Designing a minibinder against an Amycolatopsis STAS domain-containing protein

The target is a STAS domain-containing protein from Amycolatopsis.

Target sequence: MLPGQRVPGEKPDLAVSTCRRKDGVLILTAVGEIDAATVGRFRTELSGACVKGRHVILDLSGVGFLSCAGLQALEEANAASPRFSVIVKTALVSRILDVSGVGADLDVRWDVEDVML

Starting binder sequence: SKEELKRMDEELHKHLKKFVADLGKAIKRAKKAGASKKDLRKLRSILKKARKTLPKIKKNLGTDAAYVQSGQVVSLQKQAWDILN

Backbone model:
């Protein structure tokens, strides 16, 4: 099965969308679960967004779970992008970032509007 | 709140429990695929440690002990991922 391919009539386990803010910031929004089945697509979308040192906001407010591969992808994005911010609103994802130690090195915010150039 | 923290820990515990089950299967596949004896020993050690820690997390949901224990299993998960990939 190709990455990102959907079966007609089934809801995806993870949806990733992109928009560009007026100031040039790229906002990636993920909705669903980031687990072994979906992490490949997540990494591809995230790495594609972080090329050329772009300022990226990753909005995880719609994400219910984040696997260890997903944590690694966040670490890689944080190292690759000069400005990388992550929006977290769910207690479970916040807990995962906390217990893993990954969140300590990330710019974690509550809202996209909290991230300014 | 304490109730929210316990609920979060319950959900995380479910995902960590799945990791342990999946690791057991992954070790069998790695052995069949010709993984080194050194890698298999390390993976089995990781599995043993994770299996011991899961019931402690379950007993300690919502407490500082569960926080530490869950972090330990997440670290083991990362180590296993690095060996398998």
């Amino acid at each position: 099965m190709l990455p990102g391919q959907r079966v007609p009539g089934e809801k995806p386990d993870l949806a990733v969308s992109t928009c560009r803010r007026k100031d040039g910031v790229l906002i990636l929004t993920a909705v669903g679960e980031i687990d072994a089945a979906t992490v490949g697509r997540f990494r591809t979308e995230l790495s594609g967004a972080c090329v050329k040192g772009r300022h990226v906001i990753l909005d995880l407010s719609g994400v219910g779970f984040l696997s260890c591969a997903g944590l690694q992808a966040l670490e890689e994005a944080n190292a690759a992008s000069p400005r990388f911010s992550v929006i977290v609103k769910t207690a479970l994802v916040s807990r995962i970032l906390d217990v893993s130690g990954v969140g300590a090195d990330l710019d974690v915010r509550w809202d996209v509007e909290d991230v300014m150039l | 709140s304490k109730e929210e923290l316990k609920r979060m820990d319950e959900e995380l515990h479910k995902h960590l429990k799945k990791f342990v089950a999946d690791l057991g299967k992954a070790i069998k596949r790695a052995k069949k695929a010709g993984a080194s004896k050194k890698d298999l020993r390390k993976l089995r050690s990781i599995l043993k440690k994770a299996r011991k820690t899961l019931p402690k997390i379950k007993k300690n949901l919502g407490t500082d002990a569960a926080y530490v224990q869950s972090g330990q299993v997440v670290s083991l998960q990362k180590q296993a991922w690095d060996i398998l990939n």

Every structure and binding outcome described here is a computational prediction, not a measurement.

1. H15K in the binder: probable impairment of predicted binding relative to the parent, meaning the best design so far, here the starting sequence. H15, in the binder's first helix, rests against F65 in a target loop. The lysine variant cannot be placed reliably on the target, so there are no new contacts to explain the result. The parent stays.

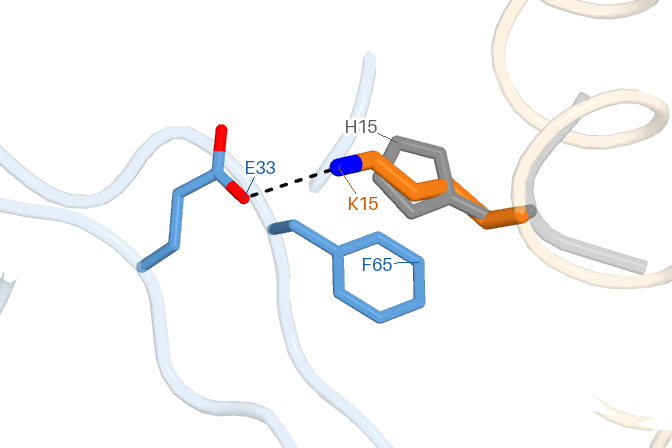
H15K beside target E33 and F65, with the old side chain in gray, the new one in orange and target residues in blue. Each close-up shows one of several predicted models, with close polar atoms joined by dashes; a bond that most other predictions lack is treated as absent in the text.

2. With Q77R in place, the binder is predicted to underperform the parent by a wide margin. Q77, in the binder's third helix, lies against target C68. The variant's binding geometry is uncertain, but a longer, positively charged side chain may be hard to fit beside this small, uncharged residue. Q77 is kept.

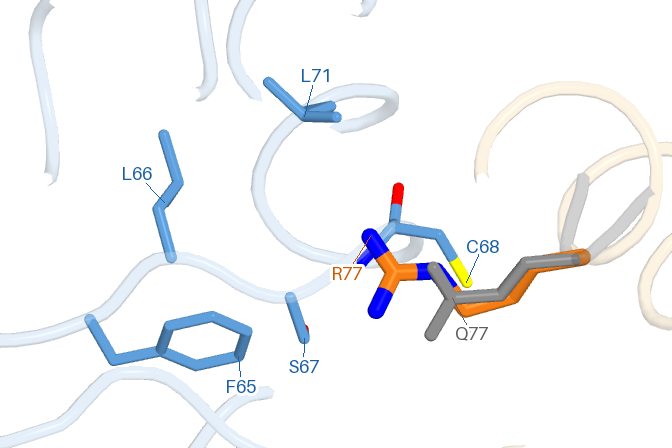
Q77R, with the variant laid onto the parent's pose, near target F65, S67, C68 and L71.

3. In this model, Y67E appears to leave the binder worse at binding the target. Y67, in the binder's third helix, hydrogen-bonds to target D98 and presses against both D98 and V99. No dependable arrangement emerges for the variant. Glutamate removes the ring and would bring a negative charge close to an aspartate, and either could hurt. Y67 is kept.

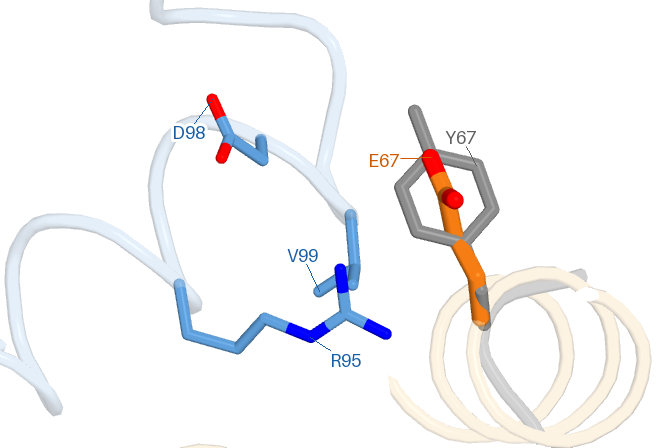
Y67E with target R95, D98 and V99.

4. The predicted affinity of the M8F variant comes out far behind the parent's. M8, in the binder's first helix, fits against A91 and R95 in a target helix. Where phenylalanine would sit is unresolved. Both side chains are hydrophobic, so the loss suggests that the slim, flexible shape of methionine matters, and M8 stays.

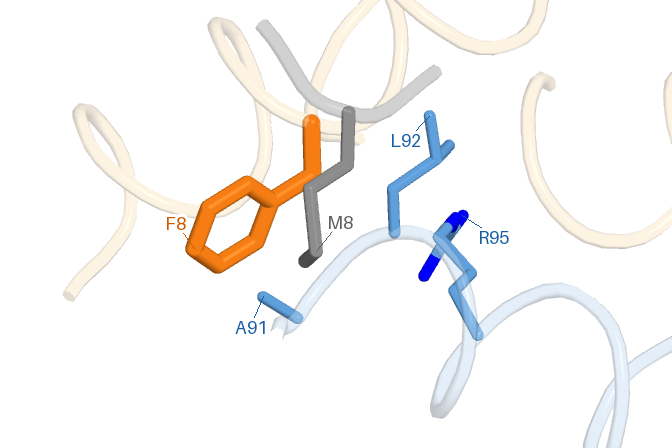
M8F with target A91, L92 and R95.

5. It would seem that Y67N leaves computed affinity for the target lower. The model offers no trustworthy placement to compare with the tyrosine's contacts at target D98 and V99. Asparagine is neutral and can form hydrogen bonds, but it is short. Read alongside Y67E, this suggests that reach and ring surface matter, beyond any charge repulsion. The parent is unchanged.

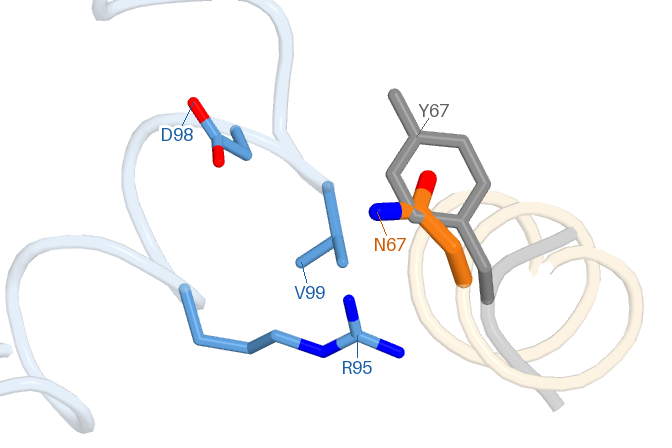
Y67N with target R95, D98 and V99.

6. Carrying V74Y, the modelled complex appears more stable than the parent's. V74, in the binder's third helix, reaches only target S100. Tyrosine keeps that contact and extends to target L71, I96 and V99, although binder W81 loses its contact with target C68. The likely benefit is that the large ring covers a hydrophobic patch that valine is too short to reach. V74Y is carried forward.

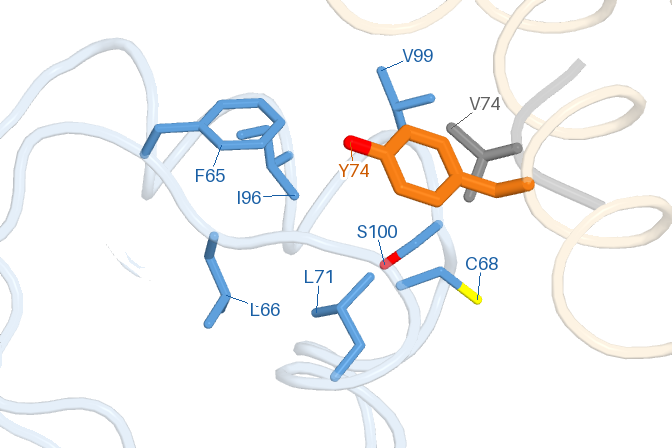
V74Y among target residues including L71, I96, V99 and S100.

7. L5I in the binder: probably a wash for predicted binding. L5, near the start of the first helix, leans on target R95, whereas isoleucine only grazes it. Since this contact can fade at no clear cost, it probably contributes little. The parent retains L5.

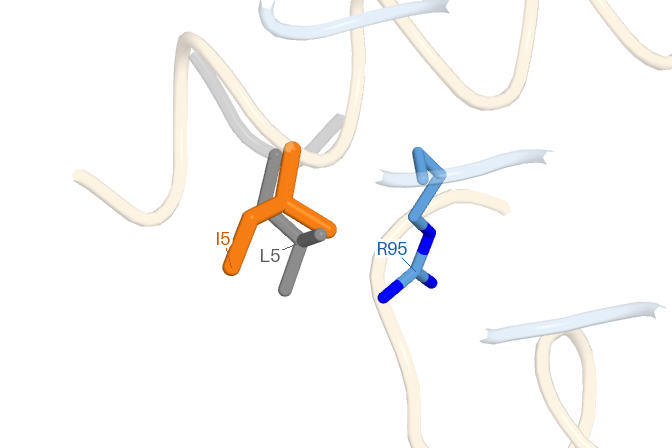
L5I beside target R95.

8. With M8K in place, the binder is expected to fall far short of the parent. In this parent M8 touches target A91, while the lysine variant has no well-defined bound position. Lysine is flexible like methionine, but would put a positive charge near target A91, L92 and the like-charged R95. Together with M8F, this suggests that the site needs both a slender shape and nonpolar character. M8 stays.

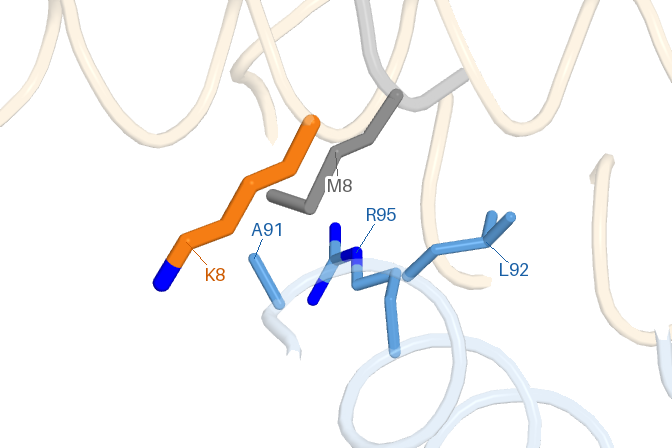
M8K with target A91, L92 and R95.

9. In this model, Y74N appears to leave the binder much worse at binding the target. Binder Y74 spans target L71, I96, V99 and S100, and with asparagine the prediction no longer settles on a clear complex. A small polar amide is presumably a poor cover for this largely hydrophobic surface. Y74 is kept.

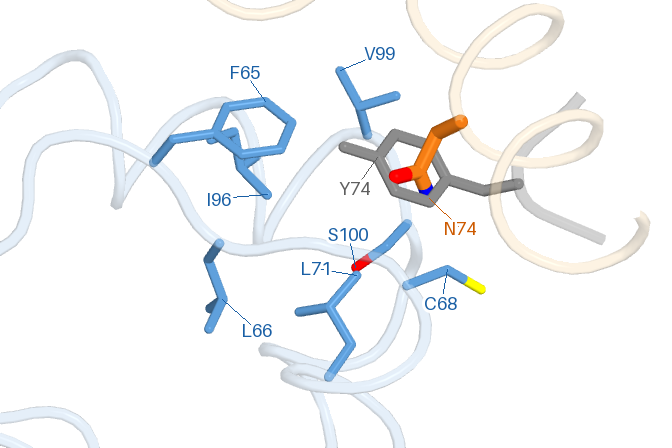
Y74N among target residues including L71, I96, V99 and S100.

10. The computed affinity of the W81L variant, set against the parent, comes out ahead. W81, near the end of the binder's third helix, contacts target A69 and Q72 and hydrogen-bonds to Q72. Leucine gives up Q72 and nestles against target C68 and A69, while binder M8 gains a contact with target L92. A compact aliphatic side chain may suit these small residues well enough to outweigh the lost hydrogen bond. The parent is now V74Y+W81L.

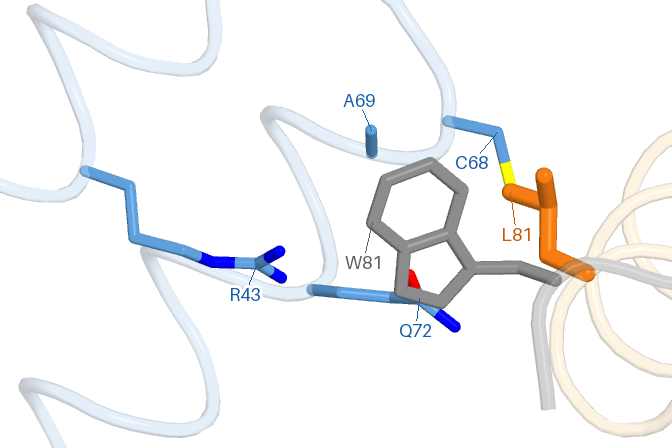
W81L with target R43, C68, A69 and Q72.

11. It would seem that H15M leaves predicted affinity lower. Methionine keeps the histidine's contact with target F65 and adds S67 and C68, and binder F19 also meets C68. However, binder L81 loses target C68 and A69, and binder S70 loses target V99. Gains along the first helix may thus come at the expense of the third. H15 is retained.

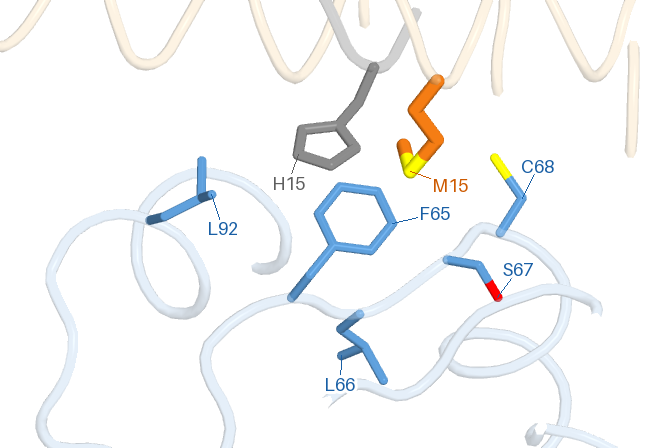
H15M near target F65, L66, S67, C68 and L92.

12. Carrying L81F, the modelled complex appears less stable than the parent's. Leucine sits against target C68 and A69, whereas phenylalanine touches only target Q72. Both aromatic residues tried here rank below leucine, which suggests that a bulky ring fits this part of the target helix less closely. L81 stays.

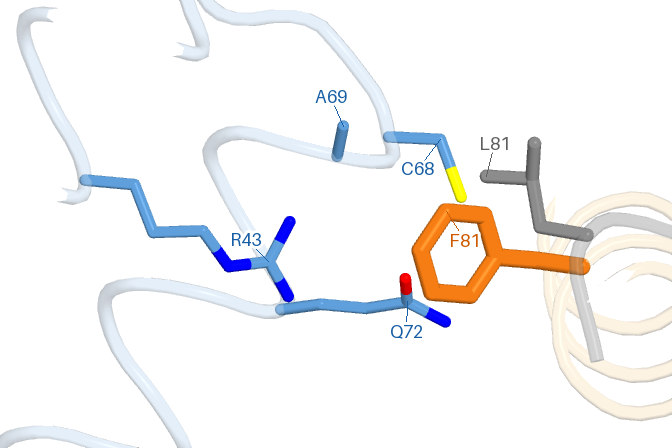
L81F with target R43, C68, A69 and Q72.

13. Y67I in the binder: probable severe impairment of predicted binding. In this parent, Y67 lies across target R95, D98 and V99 and hydrogen-bonds to D98. Isoleucine holds on to R95 and V99 but loses D98 entirely. Hydrophobicity alone therefore seems insufficient, just as polarity alone does with glutamate and asparagine. Tyrosine, which offers both, is kept.

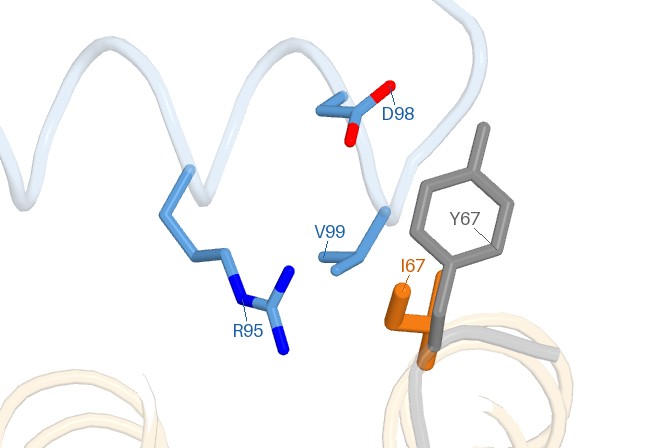
Y67I with target R95, D98 and V99.

14. With F19S in place, the binder is predicted to outperform the parent. F19, in the first helix, has no consistent contact with the target, and serine only brushes target F65. The clearer changes lie elsewhere: binder L12 now meets target L92, and binder D22 meets target A36. Removing an unengaged ring may let the helix settle more closely against the target. The parent becomes F19S+V74Y+W81L.

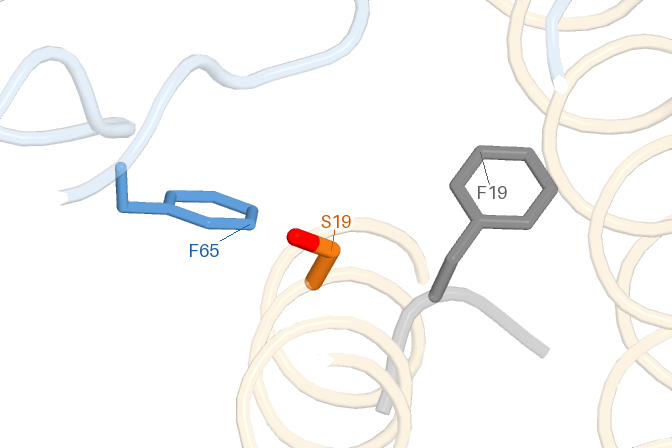
F19S beside target F65.

15. In this model, H15M on the updated parent appears to leave the binder worse at binding the target. Methionine keeps the contact with target F65 and reaches target L92, but binder L12 loses its own contact with L92. As in variant 11, methionine seems to gain contacts by taking them from other binder residues. The parent is unchanged.

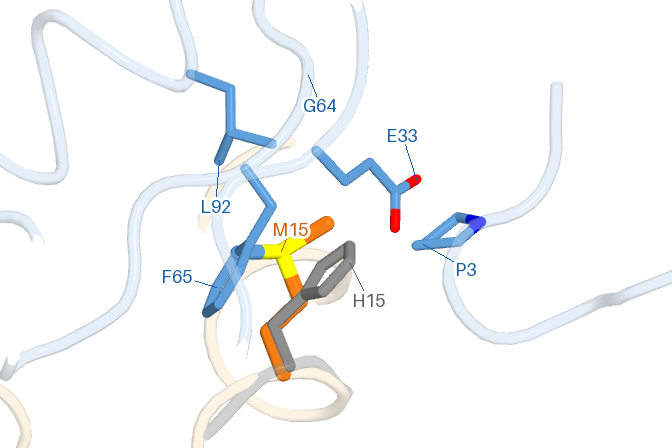
H15M near target residues including E33, G64, F65 and L92.

16. The predicted affinity of the Y74D variant comes out far behind the parent's. Binder Y74 now covers target C68, L71, I96, V99 and S100, and the aspartate variant cannot be positioned with any certainty. Like asparagine, aspartate lacks the ring, and burying its charge against this patch would probably be costly as well. Y74 stays.

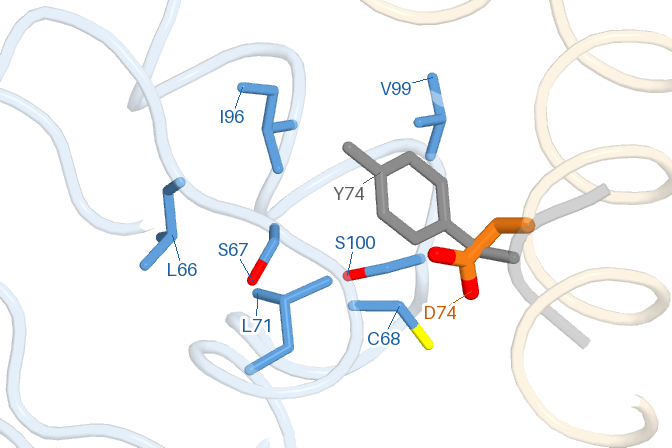
Y74D among target residues including C68, L71, I96, V99 and S100.

17. It would seem that H15K, on the current parent, leaves computed affinity higher. Lysine preserves the contact with target F65 and adds a salt bridge to target E33, a pairing that suits its hydrocarbon stem and charged tip. Binder S19 now rests on F65 and binder Y74 reaches target S67, while binder D82 loses a hydrogen bond to target Q72. The same replacement is unfavorable in variant 1, so its value depends on the background. F19S, one helical turn away, may make room for it, but V74Y and W81L are also present and no variant separates their influence. H15K is carried forward.

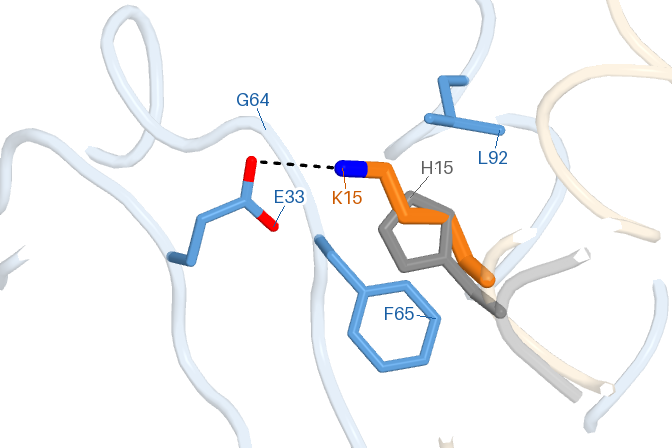
H15K with target E33, G64, F65 and L92.

The best design overall is H15K+F19S+V74Y+W81L. It is predicted to bind far better than the starting sequence, and its interface is modelled with confidence.

Final binder sequence: SKEELKRMDEELHKKLKKSVADLGKAIKRAKKAGASKKDLRKLRSILKKARKTLPKIKKNLGTDAAYVQSGQVYSLQKQALDILN

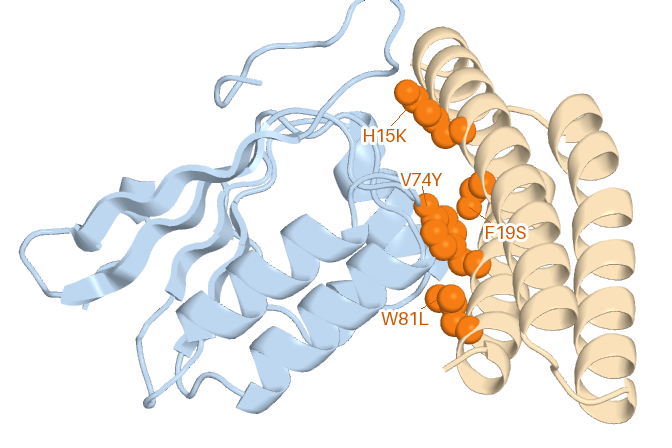
The whole final complex, with the target in pale blue, the binder in pale orange and the side chains that differ from the start as orange spheres.

The predictions favor a binder that engages this target through its first and third helices. On the third, they favor tyrosine at position 74, where it covers the hydrophobic patch around target L71, I96 and V99 and, in the final design, hydrogen-bonds to the backbone of target L66. Short polar or acidic residues there fare far worse. Position 67 also does best with tyrosine, which combines a broad surface against target R95 and V99 with hydrogen bonding to D98; glutamate, asparagine and isoleucine all fall short. At position 81, leucine is preferred to an aromatic ring beside target C68 and A69, and at position 77 glutamine is strongly preferred to arginine.

On the first helix, the predictions favor a flexible, nonpolar methionine at position 8, against target A91, L92 and R95, and disfavor both phenylalanine and lysine there. Binder D9 forms a salt bridge with target R95, and binder E11 and L12 contact target L92, though no variant tests these positions. A small serine does better than phenylalanine at position 19. At position 15, methionine is disfavored in both backgrounds tried, while a lysine that reaches target E33 is favored once the other three replacements are present.